# Shaping a nanobody against a universal stress protein

The target is a universal stress protein from Burkholderiales: MKILLAVDDSPFSKHMLAYLAAHAEWFNPANDYTVLHCITPLPNGLAPLLDAAQTRAREEAEAQAVFAPLRVFLERHQIKPSFVHEVGHPASAITGLAQRGGFDLVMVGSRGHGALGSLVLGSTATKVLALSKVPVLIIRHDERHASARV

The starting binder is a nanobody (VHH): QVQLQESGGGLVQPGGSLRLSCAASGFTFSDYTMNWVRQAPGEGREWVSSISSGGTYAYYADSVKGRFTIARDNVKNTLYLLMDSLKSDDTAVYYCARDGLHNRGDHIDDVSWGQGTQVTVSS

Modelled complex:
């Protein structure tokens, strides 16, 4: 099975991968996993200040910073995914890759608004559900800790 | 409205150190990527460094990598640039810059700028 794992630098991404690793009966380590990080484009006021080499270097540095701890975690659980980064808006990048790459499943973490322990789905997860033609699995964070902080 | 106030610039000898600060108000600081941009006399603006909204990722121009450190304090709504091993080429006005609109509509590219603080490295 081909599974797309959408990640960022949030604790929700690590929680999603921990859930995957804890449920090997559902998520066979031998599945074809791809980890995607989406990098938001430089805004117009900044884009002219970087040349193409600087822009690519910044994108690569962000991707490696996101991927490095996740690679260590996944290797400990015998999971060796492909790592891909793309520049664009997250929901469009996730759903576009899932479709053109022939993925069977998209997995995303939930993102709440702010750090106040909200249980509301993030805008990316909401938009992926609306746009995806591929099944979507949303892994929610630990609600017990979120509720205690309100 | 959005306000960005830089401070901590000054005159320093080559090899010296400075810490720049940028006090932010009028927006939710912790939601935005923040940047340092500099402008040397008679030159265009040059991107120096960026830091993600949570402070997890820092990015540097090759000209400053290993010498400068970007940091942020989301409790105090303050952005920092720690500059070590300063060279004459680092002489510039340093601007604090917030990334554009928080991923909304057609205007995601509107950058907010501070007034700048002068850094002078003279032998």
């Amino acid at each position: 099975m081909k599974i797309l794992l959408a990640v960022d630098d949030s604790p929700f991404s690590k929680h999603m991968l921990a859930y995957l690793a804890a449920h090997a009966e559902w998520f066979n380590p031998a599945n074809d996993y791809t980890v995607l990080h989406c990098i938001t484009p430089l805004p117009n006021g900044l884009a002219p200040l970087l040349d193409a080499a600087q822009t690519r270097a910044r994108e690569e540095a962000e991707a490696q910073a996101v991927f490095a701890p996740l690679r260590v975690f996944l290797e400990r659980h015998q999971i060796k995914p492909s790592f891909v980064h793309e520049v664009g808006h997250p929901a469009s990048a996730i759903t576009g890759l899932a479709q053109r790459g022939g993925f069977d499943l998209v997995m995303v973490g939930s993102r709440g608004h702010g750090a106040l322990g909200s249980l509301v789905l993030g805008s990316t997860a909401t938009k992926v559900l609306a746009l995806s033609k591929v099944p979507v699995l949303i892994i929610r964070h630990d609600e017990r800790h979120a509720s205690a902080r309100v | 409205q959005v306000q960005l106030q830089e401070s901590g610039g000054g005159l320093v000898q080559p090899g010296g150190s400075l810490r720049l600060s940028c006090a932010a108000s009028g927006f939710t600081f912790s939601d935005y990527t923040m940047n340092w941009v500099r402008q040397a006399p008679g030159e265009g603006r040059e991107w120096v460094s960026s830091i993600s909204s949570g402070g997890t990722y820092a990015y540097y121009a090759d000209s400053v990598k290993g010498r400068f450190t970007i940091a942020r304090d989301n409790v105090k709504n303050t952005l920092y640039l720690l500059m070590d091993s300063l060279k004459s080429d680092d002489t510039a006005v340093y601007y604090c810059a917030r990334d554009g609109l928080h991923n909304r509509g057609d205007h995601i590219d509107d950058v907010s700028w501070g007034q700048g603080t002068q850094v002078t490295v003279s032998s």

The target site combines helical residues, including Leu49, Arg58, Ala61, Glu62, Ala65 and Lys127, with loop residues such as Asp9, Thr40, Pro43, Gly45, Leu46 and His113. Numbering runs sequentially along each chain, without an antibody scheme, and every substitution is in the binder. All structures and outcomes here are computed predictions, not measurements.

## CDR2 near target Asp9 and Ala65

Problem: What does Tyr57→His, a smaller ring in CDR2, do to the starting design?

Solution: It gives a poorer predicted binder. Tyr57 rests against target Asp9, Ala65 and Val66, whereas the histidine variant cannot be placed reliably, so its contacts are unknown.

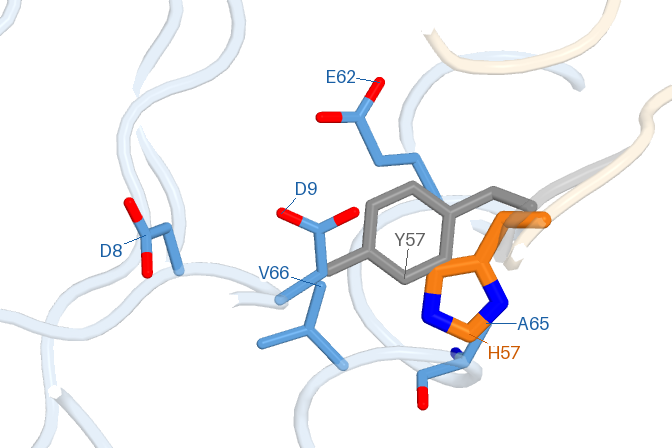
Tyr57→His overlaid on the earlier pose near target Asp9, Ala65 and Val66, with the old side chain gray, the new one orange and target residues blue. Dashes in these pictures mark polar contacts in a single prediction; the text goes by what most predictions agree on, which may be fewer bonds.

Problem: Can the aliphatic side chain of Tyr57→Leu stand in for the ring?

Solution: This variant scores below the start. Leucine might seem suited to target Ala65 and Val66, but no dependable pose emerges, suggesting that hydrophobicity alone is insufficient.

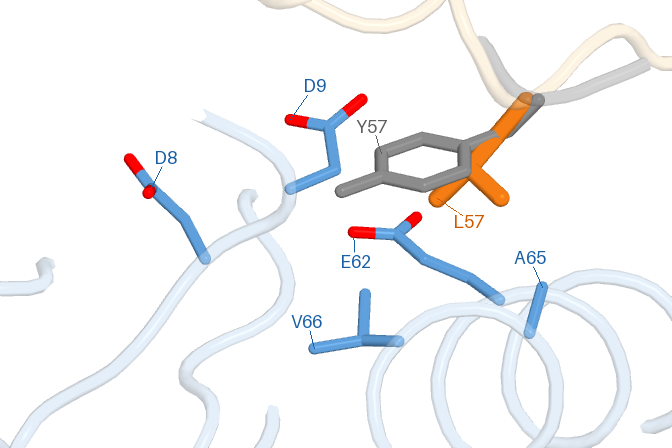
Tyr57→Leu beside target Asp9, Ala65 and Val66.

Problem: How does a negative charge, Tyr57→Asp, fare?

Solution: It comes out behind the start in the prediction. Its placement is uncertain, though a short carboxylate would plausibly lose tyrosine's packing and repel target Asp9.

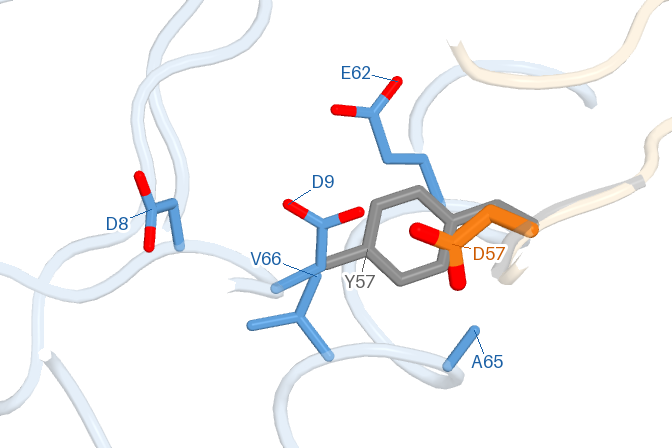
Tyr57→Asp laid onto the earlier pose, with target Asp8, Asp9 and Glu62.

Problem: What follows from Ser53→Arg, which puts a long, positive side chain in CDR2?

Solution: The variant is a better predicted binder and becomes the best design so far. Ser53 has no consistent partner, while Arg53 forms a salt bridge with target Asp9. Elsewhere, binder Asn35 gains a hydrogen bond to target Arg58, binder Thr56 lets go of Asp9, and binder Asp99 leaves target Pro43. The benefit may therefore extend beyond the new charge pair.

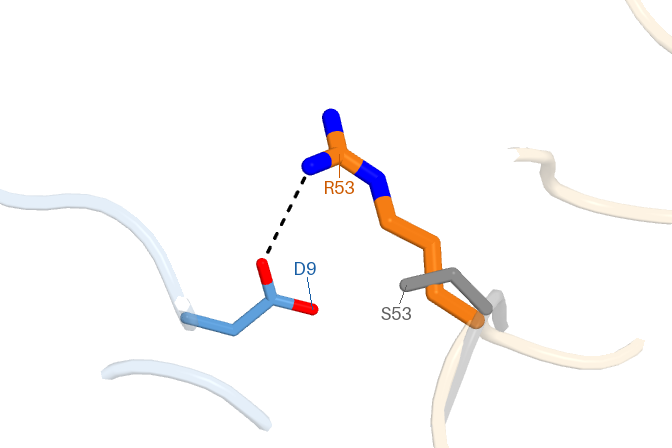
Ser53→Arg with target Asp9, the old binder laid onto the new pose.

Problem: With Arg53 carried forward, what is the effect of Tyr57→Ser?

Solution: It scores below the best design so far. Tyr57 now lies against target Ala61 and Ala65. Serine keeps a hydroxyl but probably cannot cover that helical surface, and the variant has no trustworthy pose.

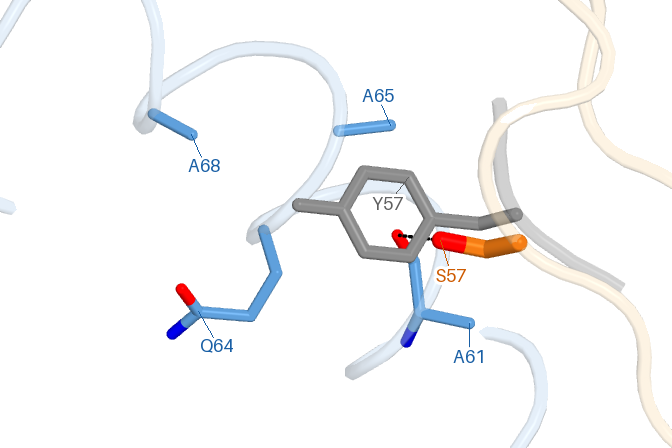
Tyr57→Ser near target Ala61, Gln64 and Ala65.

Problem: What about Tyr57→Phe, which keeps the ring and omits the hydroxyl?

Solution: The prediction puts it behind, so Tyr57 stays. Packing against target Ala61 and Ala65 cannot be confirmed because the complex is uncertain. Taken together, the replacements suggest that both tyrosine's ring and its hydroxyl matter.

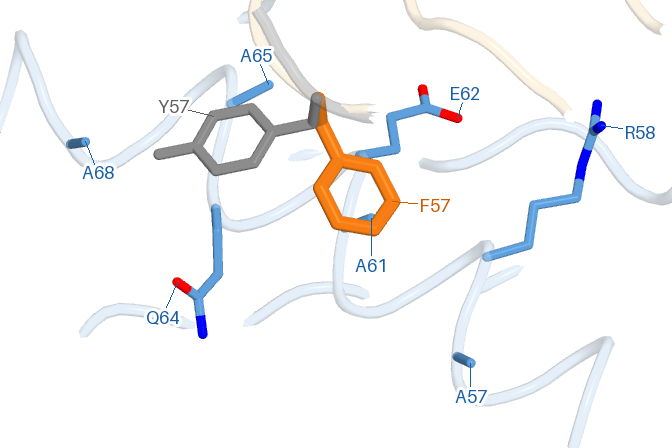
Tyr57→Phe overlaid on the earlier pose beside target Ala61, Glu62 and Ala65.

## CDR3 and the target loop around Pro43

Problem: How does Gly100→Glu, adding an acidic side chain to CDR3, compare?

Solution: It is a much poorer predicted binder. Gly100 only grazes target Pro43, and the glutamate variant finds no convincing placement. Glycine's small size or backbone freedom may be what this loop needs.

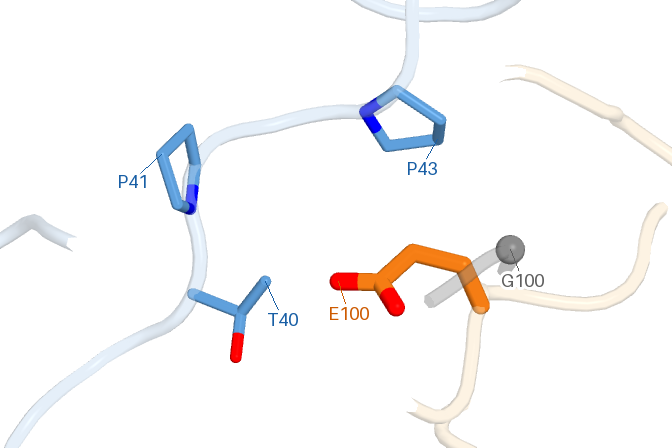
Gly100→Glu laid onto the earlier pose near target Thr40, Pro41 and Pro43.

Problem: What happens when Asp110→Tyr trades a CDR3 carboxylate for a ring?

Solution: The variant scores far below the best design so far. Asp110 hydrogen-bonds to the backbone of target Gly45, and with tyrosine the binding geometry is unresolved. A bulky ring probably cannot reproduce that short polar link.

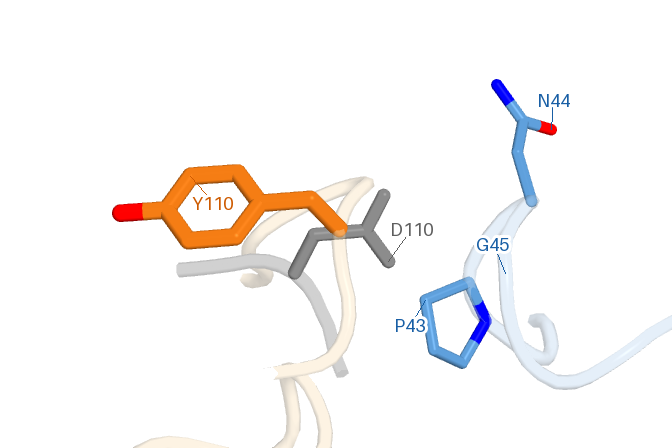
Asp110→Tyr with target Pro43, Asn44 and Gly45.

Problem: Does the hydrophobic substitution Asp99→Phe suit the start of CDR3?

Solution: It comes out far behind in the prediction. In the best design so far, Asp99 forms a salt bridge with target Arg58. Phenylalanine has no charge to offer the arginine, which may explain why no reliable pose is found.

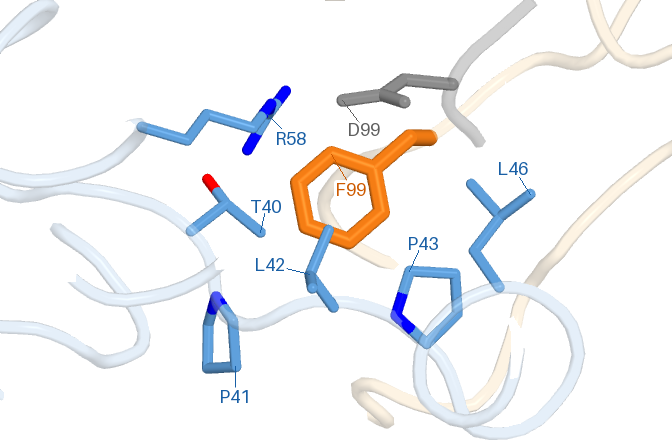
Asp99→Phe among target Pro43, Leu46 and Arg58.

## Around target Asp9 and the Arg58 helix

Problem: What changes with Arg53→Lys, one positive CDR2 residue for another?

Solution: The two designs score about level, and Arg53 is retained. Lysine loses the salt bridge to target Asp9 and makes no lasting contact, so the contacts do not explain the tie. Perhaps positive charge near this acidic residue matters more than a particular bridge.

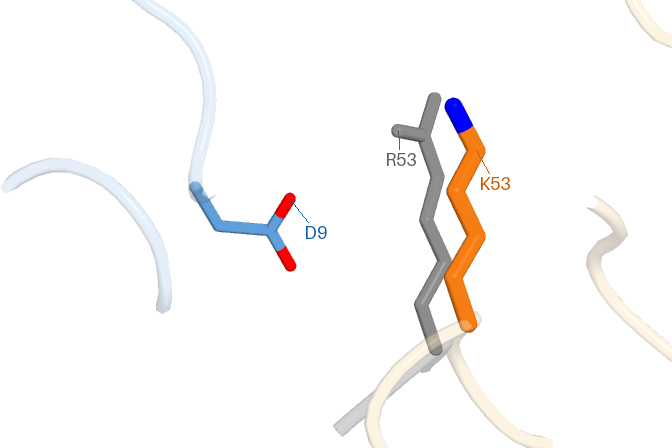
Arg53→Lys beside target Asp9.

Problem: How does Tyr59→Val, a small branched residue at the end of CDR2, perform?

Solution: It is a far better predicted binder and becomes the best design so far. Tyr59 lies against target Arg58 and Ala61, while Val59 meets Ala57 and Arg58. Binder Ser50 also gains packing against Arg58. A compact side chain may let the neighboring binder surface settle around that arginine.

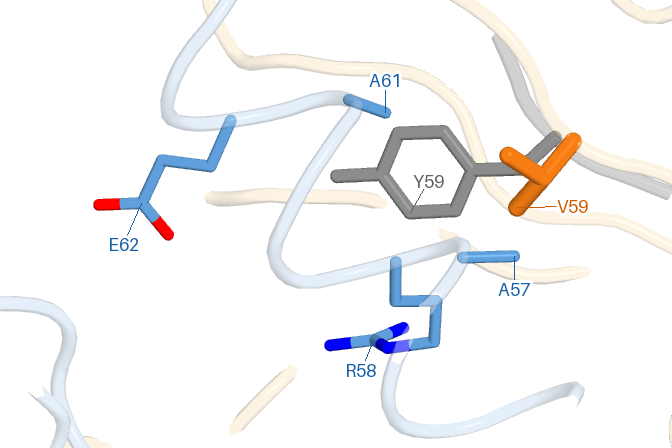
Tyr59→Val with target Ala57, Arg58, Ala61 and Glu62.

Problem: With Arg53 and Val59 in place, what does Asp99→Pro do in CDR3?

Solution: It falls far behind in the prediction. Pro99 touches target Pro43 but gives up the salt bridge to Arg58, and the pose shifts. Binder Tyr57 gains contact with target Glu62, yet binder Asn35 and Ser50 both lose hold of Arg58. As with phenylalanine, removing the arginine's charge partner seems costly.

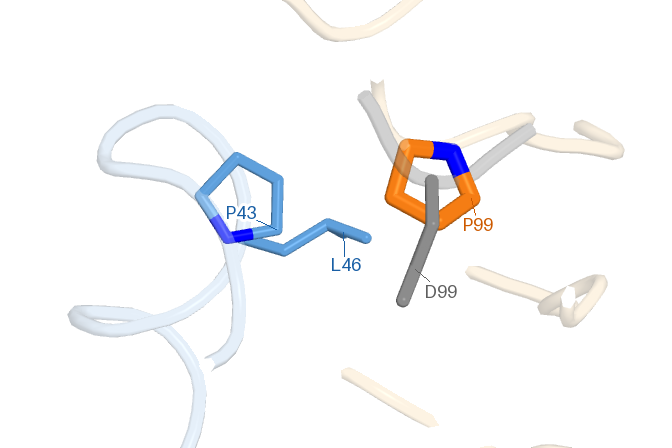
Asp99→Pro near target Pro43 and Leu46, the old binder laid onto the new pose.

Problem: What is the result of Val59→Trp, which offers a broad aromatic surface?

Solution: The variant is a much poorer predicted binder. Trp59 spans target Arg58, Ala61 and Glu62 instead of Ala57 and Arg58, and binder His102 picks up target Thr40. However, binder Ser50 no longer packs against Arg58. Both aromatic residues tried at position 59 lack that contact, suggesting that bulk obstructs a close fit.

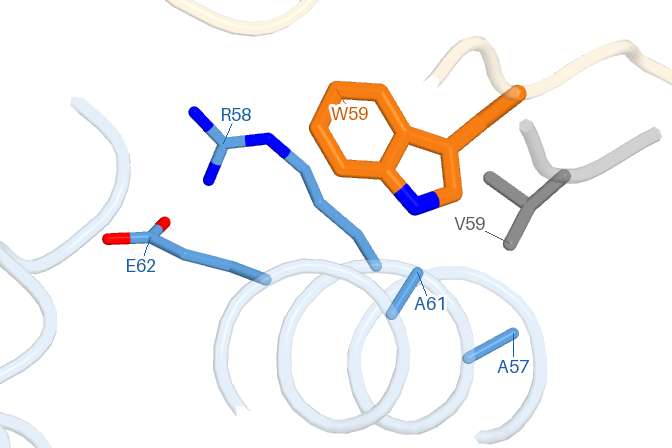
Val59→Trp with target Ala57, Arg58, Ala61 and Glu62.

## Across the three CDR loops

Problem: How does Leu101→Arg, from hydrophobic to positive in CDR3, turn out?

Solution: It scores above the best design so far and is carried forward. Either residue merely brushes target Thr40. Binder Tyr57 gains a hydrogen bond and packing with target Glu62 while leaving Gln64, and binder Val59 loses target Ala57. The contacts at position 101 do not explain the gain, which may be indirect.

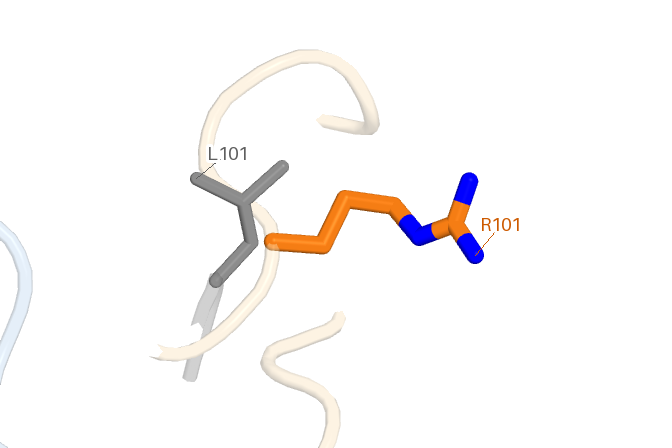
Leu101→Arg, with no target residue near enough to draw.

Problem: What does lengthening a CDR1 amide by one methylene, Asn35→Gln, do?

Solution: The prediction places it far behind. Asn35 hydrogen-bonds to target Arg58, whereas Gln35 leans on target Leu46. Binder Arg101 gains a salt bridge with target Glu62 but also approaches the like-charged Arg58, and binder Asp110 loses its bond to target Gly45. The longer amide appears to upset this polar arrangement.

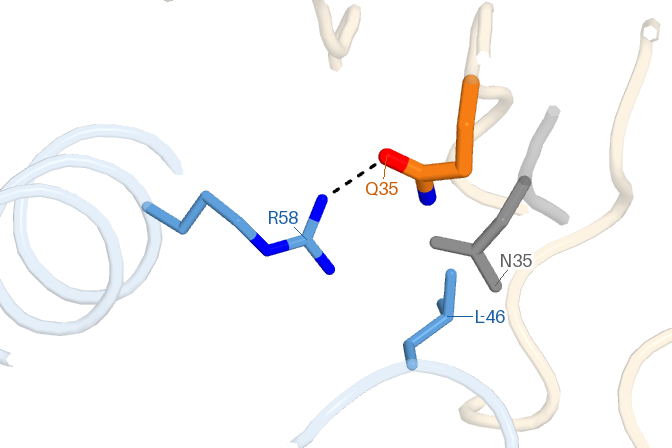
Asn35→Gln beside target Leu46 and Arg58.

Problem: How does the design respond to Thr56→Trp, a large ring in CDR2?

Solution: It is a poorer predicted binder, so Thr56 stays. Threonine makes glancing contact with target Ala65, while tryptophan finds no stable partner, and binder Arg53 loses its packing against target His113. The extra bulk seems to disturb a neighbor without supplying anything in return.

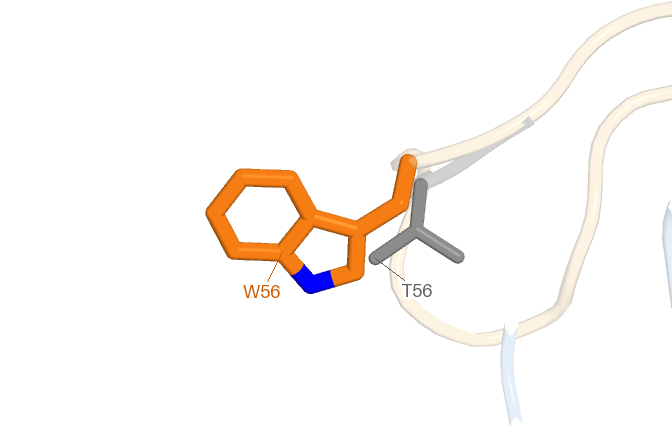
Thr56→Trp, with the old binder laid onto the new pose and no target residue close enough to draw.

## The whole interface

The best design overall carries Ser53→Arg + Tyr59→Val + Leu101→Arg. It is a far better predicted binder than the start, and its interface is modelled with moderate confidence.

Its sequence is: QVQLQESGGGLVQPGGSLRLSCAASGFTFSDYTMNWVRQAPGEGREWVSSISRGGTYAVYADSVKGRFTIARDNVKNTLYLLMDSLKSDDTAVYYCARDGRHNRGDHIDDVSWGQGTQVTVSS

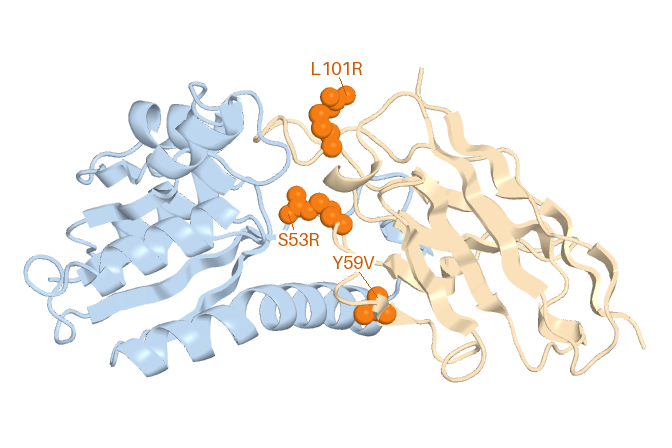
The final complex, with the target pale blue, the binder pale orange and side chains that differ from the start as orange spheres.

The predictions favor a binder that closely surrounds target Arg58: an acid at position 99 for the salt bridge, a short amide at 35 for a hydrogen bond, and compact valine at 59, with Ser50 alongside. They also favor tyrosine at 57 against target Ala61, Glu62 and Ala65, and a positive residue at 53 near target Asp9. Further along CDR3, they prefer glycine at 100, arginine over leucine at 101, and aspartate at 110 to meet the backbone of target Gly45.

Other modelled contacts remain untested by substitution. Binder framework residues Val37, Arg45 and Trp47 gather around target Leu49, while binder Ile108 and Val111 cover the target loop from Thr40 to Leu46. Binder Asp106 pairs with target Lys127, and binder Asp31 with target His113.

The predictions argue against large aromatic residues at binder positions 56, 59, 99 and 110, against proline at 99 or glutamate at 100, and even against the conservative-looking Asn35→Gln and Tyr57→Phe. On this surface, they reward side chains of suitable length and charge more than added bulk.